# Designing a minibinder for a Methylobacter transposase domain

The starting design is an 83-residue minibinder that lays its second helix and second strand against the Transposase IS200-like domain-containing protein of Methylobacter.

Target: MPSRRVAADLNAGTYYLTLTIQRWYYLFDRHNRWQILAESLRYCQENKGLELNGYVFMLNHLHLIATSPDMAGFLRDFKRFTSVKFKNNLETTEPSVLKLFVDDDGKYRFWIDTKPVSP

Starting binder: MDYEIEFPPDVNLEKVKEVVKKFVKKNPQLSKLFDAMFKEVKESVKREKEKRPKLIFVLPNISSLSEEDKKELKKELEELKNQ

In silico complex, binder last:
Amino acid sequence: MPSRRVAADLNAGTYYLTLTIQRWYYLFDRHNRWQILAESLRYCQENKGLELNGYVFMLNHLHLIATSPDMAGFLRDFKRFTSVKFKNNLETTEPSVLKLFVDDDGKYRFWIDTKPVSP
Amino acid sequence: MDYEIEFPPDVNLEKVKEVVKKFVKKNPQLSKLFDAMFKEVKESVKREKEKRPKLIFVLPNISSLSEEDKKELKKELEELKNQ
Repeated sequence: MPSRRVAADLNAGTYYLTLTIQRWYYLFDRHNRWQILAESLRYCQENKGLELNGYVFMLNHLHLIATSPDMAGFLRDFKRFTSVKFKNNLETTEPSVLKLFVDDDGKYRFWIDTKPVSP
Repeated sequence: MDYEIEFPPDVNLEKVKEVVKKFVKKNPQLSKLFDAMFKEVKESVKREKEKRPKLIFVLPNISSLSEEDKKELKKELEELKNQ
């Protein structure tokens, strides 16, 4: 009998992640944008089962070591939450900078694609 | 629960790495992930050195550590902020 392969188990685990802003733009150093990152991570810890094992914030990217029962879901939700907040923040603080993050389709894209590293 | 620590931008990353590695070396998989992270942080700092102070947080929320070890890790990391 083949064992059930659980697709969610492929996403469970501890990963090293690097999340980088499009264009490597220095976005995080002003207008409380580091707070957007910190608050979004805290929300995931309190509500999504995320365990942060360590992180480093830089000016245009962050490094995370994180444990999650659903890492793909965490990444999707975190990027979506922060994107909404970055858009709203930029509309009032730096609208000309916001235009850098509109792609050819008219959609906002703040994050470069991420490839997690597991042990 | 998470512990957040804020280092000044000129903190000695090798000493931070040494402290963290001491507390994770019994977990080889987590130790390898921290090795990879510190290597890339060092390269990132090198690339961005001339722009602005960088804010670095290290969260030593490592579930395999006893509460005693977590307190000691926190204490050792806090001591690095004053160096």

The binder's helix rests Leu33, Phe34, Met37 and Val41 on a sheet surface that includes target Tyr16, Val56, His63 and Ile65. Its strand forms backbone hydrogen bonds with target Tyr55 and Val56. All structures and binding changes here are computed predictions, not observations. Each trial edits the best design so far, called the reference.

Trial 1. Binder Asn12 makes no lasting target contact, while Leu59 rests against target Leu52 and Tyr55. Does N12D/L59F gain affinity? Prediction: No, affinity is essentially unchanged, and the reference stays. Binder Phe59 only grazes target Tyr55, so the larger ring seems to add no useful packing.

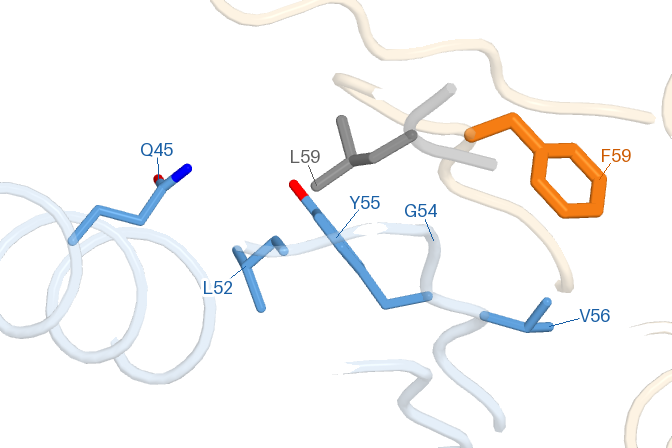
L59F, with the old side chain gray, the new one orange, and target residues including Leu52 and Tyr55 blue. These views use one predicted model apiece and draw its polar contacts as dashes; only those that persist from model to model count as bonds in the text.

Trial 2. Binder Val45 brushes target Met58, while binder Phe57 contacts target Tyr55 and Phe57 and pairs backbones with Val56. Could V45A/F57I give a tighter hold? Prediction: No, the hold stays similar, and neither edit is kept. Ile57 only skims target Tyr55 and Val56, but binder Lys54 and Ile56 reach target Trp34, perhaps compensating.

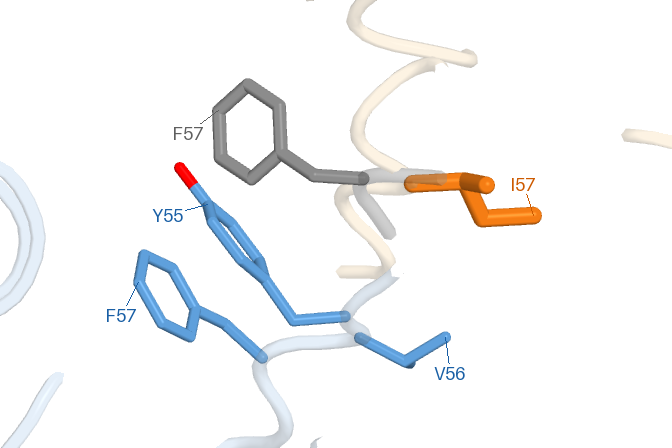
F57I beside target Tyr55, Val56 and Phe57.

Trial 3. Binder Leu33 covers a patch including target Tyr16 and Ile65, Phe34 meets target Gly54 and Ile65, and Glu40 touches target Tyr16. Any binding benefit from L33W/F34K/E40H? Prediction: None. The set is a large liability and is dropped. No reliable bound arrangement emerges. Extra bulk and a charge on this largely nonpolar surface are plausible causes.

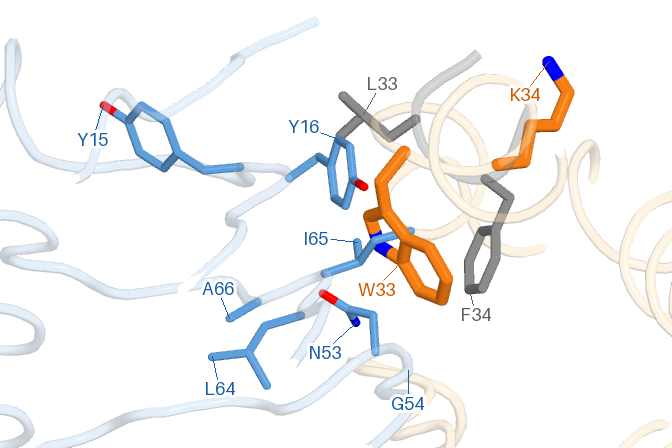
L33W/F34K overlaid on the reference pose, near target Tyr16, Gly54 and Ile65.

Trial 4. Binder Val58 pairs backbones with target Tyr55, Pro60 has no stable contact, and Asn61 makes a backbone hydrogen bond to target Asn53. What is the effect of V58K/P60G/N61V on binding? Prediction: Positive. This becomes the reference. Gly60 now pairs with target Tyr55, Lys58 pairs with target Phe57 and leans on Trp34, and Val61 skims target Asn53 and Gly54. Proline lacks a backbone NH, so replacing it may allow this shifted pairing, though no edit is tested alone.

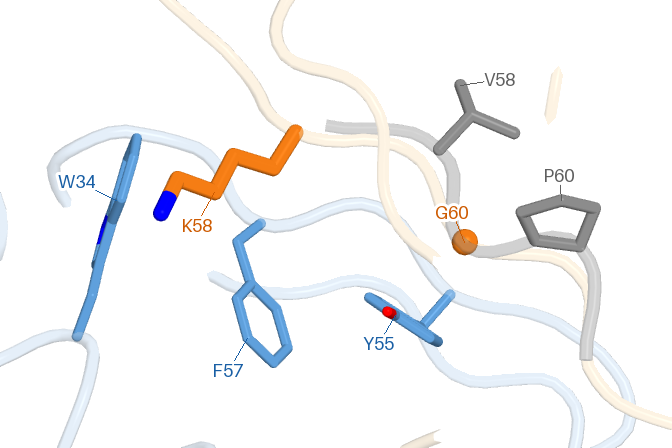
V58K/P60G near target Trp34, Tyr55 and Phe57, with the old binder overlaid on the new pose.

Trial 5. Binder Glu4 touches and hydrogen-bonds to target Tyr55, and Gln29 meets target Pro119. How does E4Q/Q29H change affinity? Prediction: It probably leaves it unchanged, so the reference stands. Both replacements keep those contacts, suggesting that the bond to the tyrosine needs no negative charge.

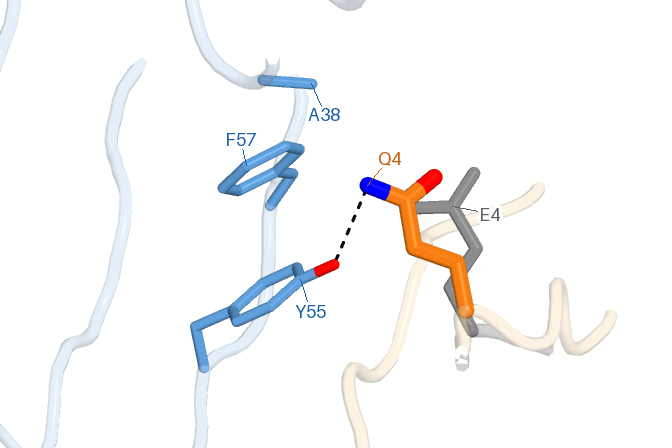
E4Q beside target Ala38, Tyr55 and Phe57.

Trial 6. Binder Leu33 contacts target Thr14, Ile65, Ser118 and Pro119, while binder Leu55 meets target Leu59. Is L33F/L55M likely to hurt the interaction? Prediction: No, it probably stays the same, and the edits are set aside. Phe33 adds target Tyr15 and Tyr16, and Met55 adds target Met58. Both sites seem to accept other hydrophobic side chains without rewarding the wider contact.

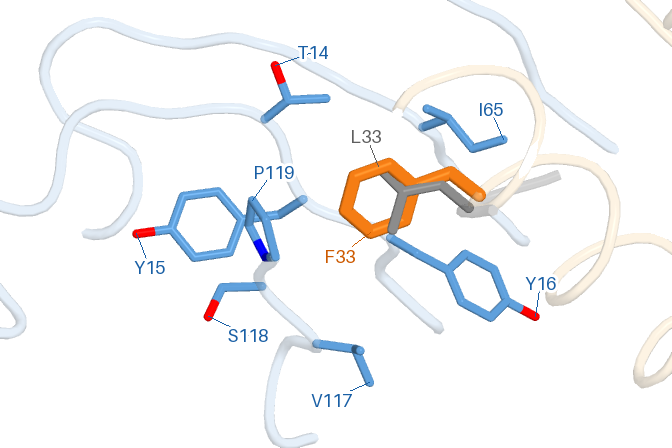
L33F among target Thr14, Tyr15, Tyr16, Ile65 and Pro119.

Trial 7. Binder Ile56 lightly brushes target Trp34 and Leu59, as Ser63 does target Glu51, Leu52 and Asn53. Does I56R/S63D gain affinity? Prediction: Yes, affinity improves, and both edits join the reference. Arg56 lies against target Trp34 and Leu59 and hydrogen-bonds to the Asp29 backbone. Asp63 bonds to target Gln45 and the Leu52 backbone. Together they may fasten both ends of the binder's strand.

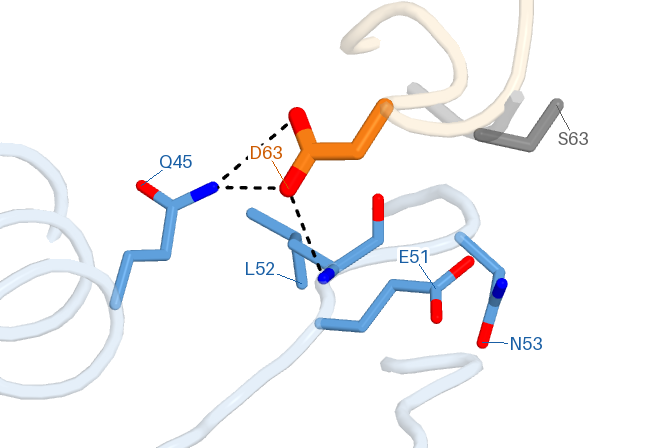
S63D beside target Gln45, Glu51, Leu52 and Asn53.

Trial 8. Binder Glu6 touches target Trp34, and Met37 nestles among target Tyr16, Val56, His63 and Ile65. Could E6Q/M37R tighten the hold? Prediction: No, the hold is far looser, and the pair is discarded. The binder has no convincing placement on the target. Burying arginine's charge in the hydrophobic center is the likelier cause, although it is not isolated.

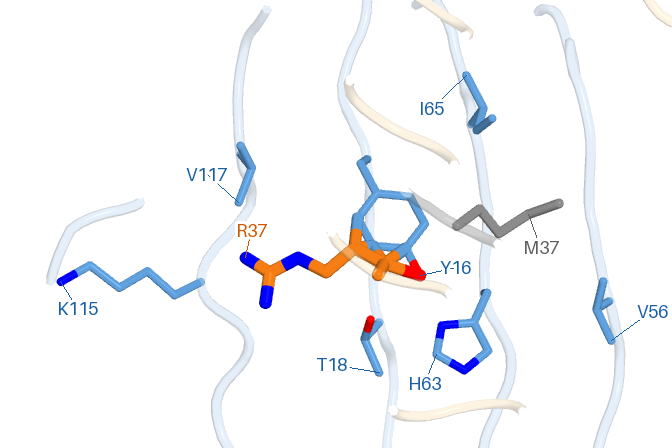
M37R among target Tyr16, Val56, His63 and Ile65.

Trial 9. Binder Glu48 touches and hydrogen-bonds to target Tyr26, while binder Phe57 sits on target Val56 and Met58. Any binding benefit from E48K/F57L? Prediction: None. The pair is a liability and is not kept. Lys48 scarcely reaches target Tyr26, and Leu57 merely grazes target Tyr55 and Val56. The lost bond, the thinner packing or both could be responsible.

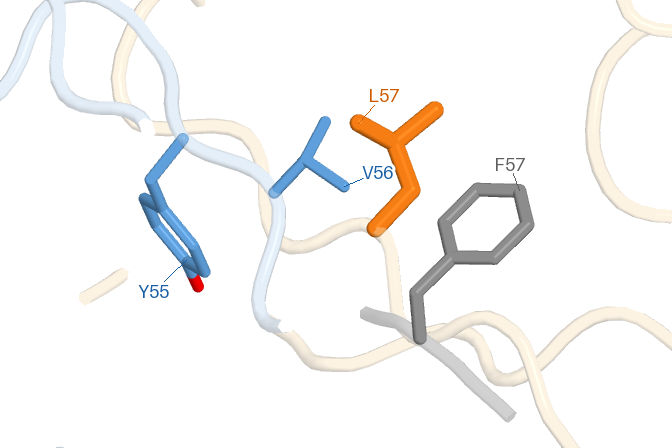
F57L near target Tyr55 and Val56, with the old binder overlaid on the new pose.

Trial 10. Binder Glu4 and Glu40 hydrogen-bond to target Tyr55 and Tyr16, respectively. What does E4K/E40Q do to binding? Prediction: Neutral. The reference stays. Both bonds disappear, though Gln40 still rests on target Tyr16. These bonds may contribute little because water competes for the same groups.

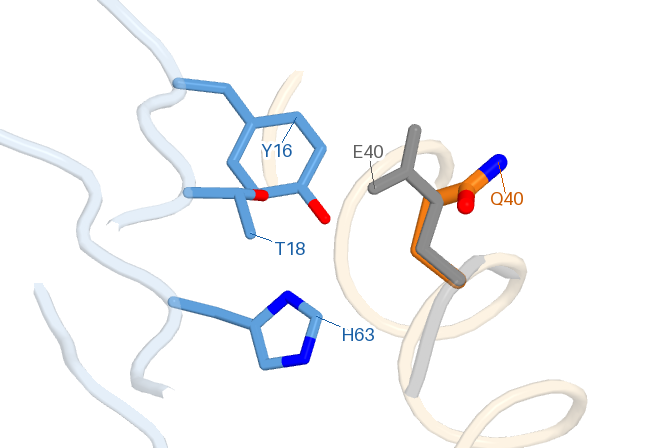
E40Q beside target Tyr16, Thr18 and His63.

Trial 11. Binder Met37 sits among target Tyr16, Val56, His63 and Ile65, while Ser64 just reaches target Glu51. How does M37L/S64A change affinity? Prediction: It probably raises it, and this becomes the reference. Leu37 keeps the same partners, Ala64 settles against target Asn53, and binder Ile62 gains a backbone bond to that asparagine. The less flexible leucine, the better seated loop or both may help.

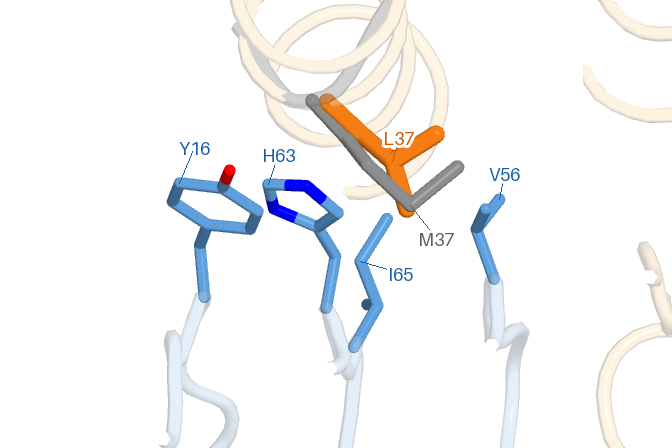
M37L among target Tyr16, Val56, His63 and Ile65.

Trial 12. Binder Lys32 has no persistent target contact, and Ala36 only brushes target Tyr16. Is K32E/A36L likely to hurt the interaction? Prediction: Yes, it likely hurts a great deal, so the reference stands. Neither new residue gains a contact, while binder Val41 loses target His63 and binder Ile62 loses target Leu52. These modest changes do not explain so large a drop.

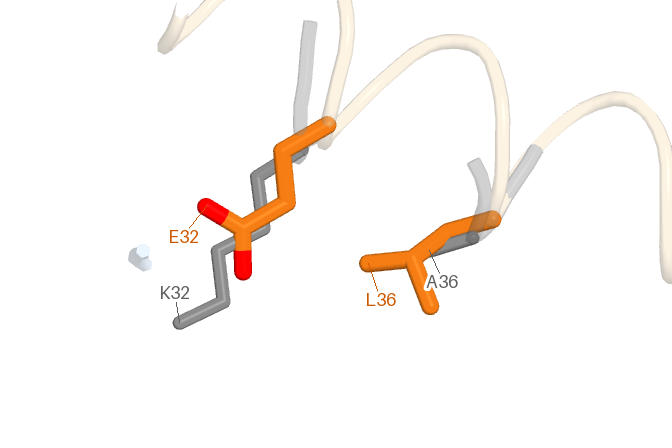
K32E/A36L, with no target residue near enough to draw.

Trial 13. Binder Met1 lies on target Ala38, Leu52 and Tyr55, and Phe34 on target Gly54 and Ile65. Does M1Y/F34I gain affinity? Prediction: No, it sharply reduces affinity and is dropped. Tyr1 meets target Arg42 instead, and Ile34 loses steady contact. Tyrosine may fit methionine's niche poorly, and isoleucine may lack the reach of phenylalanine.

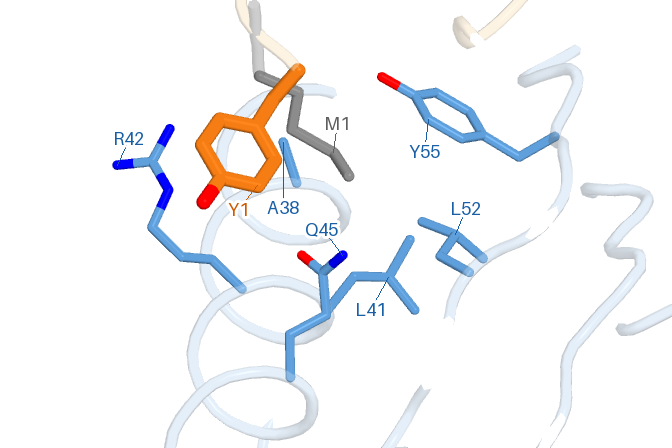
M1Y near target Ala38, Arg42, Leu52 and Tyr55.

Trial 14. Binder Ala36 skims target Tyr16, and binder Glu40 rests against it. Could A36L/E40D give a tighter hold? Prediction: No, the hold stays similar, and the reference is retained. Both new residues contact that tyrosine, Asp40 with a hydrogen bond. Binder Ile62 and Ala64 lose interactions with target Asn53, possibly cancelling any gain.

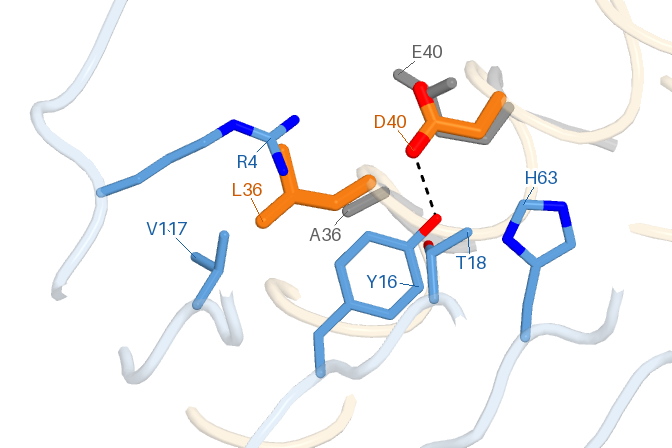
A36L/E40D near target Tyr16, His63 and Val117.

Trial 15. Binder Ala36 lightly touches target Tyr16, while binder Pro53 sits in a loop without a regular partner. Any binding benefit from A36L/P53I? Prediction: None. The pair is a large liability and is discarded. Leu36 meets target Tyr16 and Val117, and Ile53 meets target Tyr26, but binder Arg52 loses that contact with Tyr26 and its salt bridge to target Asp29. Since A36L is tolerated alongside E40D, losing a loop-shaping proline is the stronger suspect.

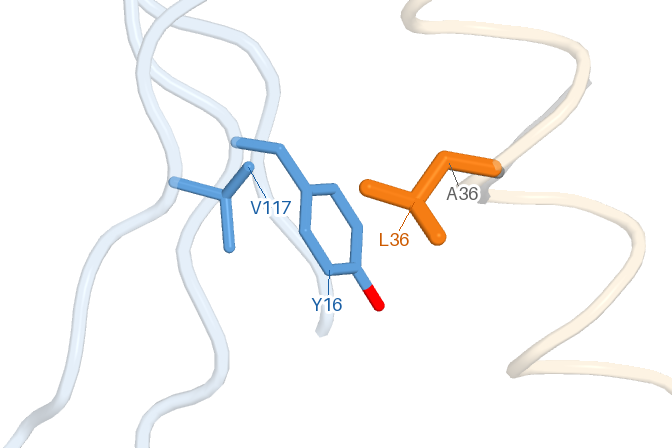
A36L beside target Tyr16 and Val117.

Trial 16. Binder Glu48 hydrogen-bonds to target Tyr26, and Lys58 lies against target Trp34 and Phe57. What is the effect of E48D/K58Y on binding? Prediction: Negative, and strongly so. Neither edit is kept. Those contacts survive, but binder Glu4, Glu6 and Arg56 lose interactions with target Tyr55, Trp34 and Leu59, respectively. The new ring may crowd its neighbors, though the shorter Asp48 could also matter.

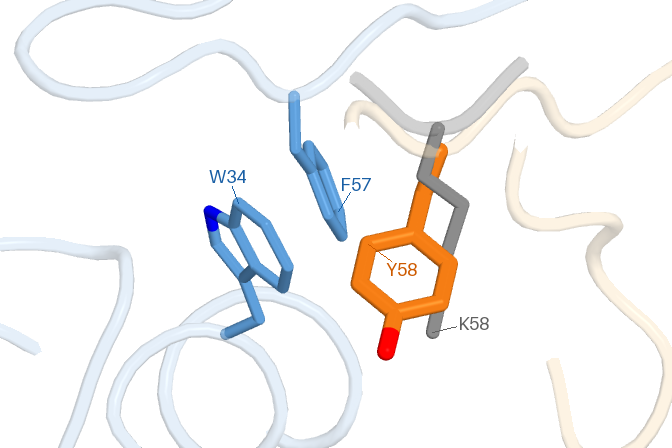
K58Y beside target Trp34 and Phe57.

The best design is the reference from trial 11, which carries M37L/I56R/V58K/P60G/N61V/S63D/S64A and is predicted to bind far better than the start, with a confidently modelled interface.

Final binder: MDYEIEFPPDVNLEKVKEVVKKFVKKNPQLSKLFDALFKEVKESVKREKEKRPKLRFKLGVIDALSEEDKKELKKELEELKNQ

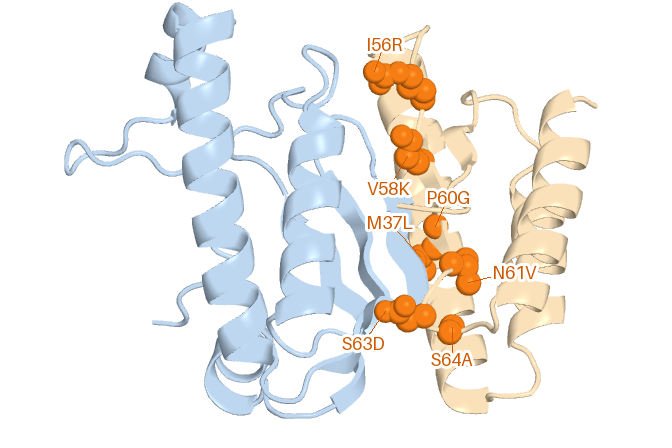
The final complex, with the target pale blue, the binder pale orange and side chains that differ from the start as orange spheres.

The predictions favor a binder that covers target Tyr16, Val56, His63 and Ile65 with a hydrophobic helix face: leucine or phenylalanine at 33, Phe34, Leu37 and Val41. They also favor a strand whose Lys58 and Gly60 pair with the backbone of target Phe57 and Tyr55. At one end, binder Arg56 lays a long side chain on target Trp34. At the other, binder Ile62, Asp63 and a small Ala64 engage target Gln45, Leu52 and Asn53. These gains come in groups, so each residue's share is uncertain.

Binder positions 4 and 40 appear tolerant. With the same caution about grouped edits, the predictions argue against positive charge at binder positions 34 and 37, proline at 60 and an aromatic ring at 58, and for keeping binder Met1, Lys32, Glu48, Pro53 and Phe57.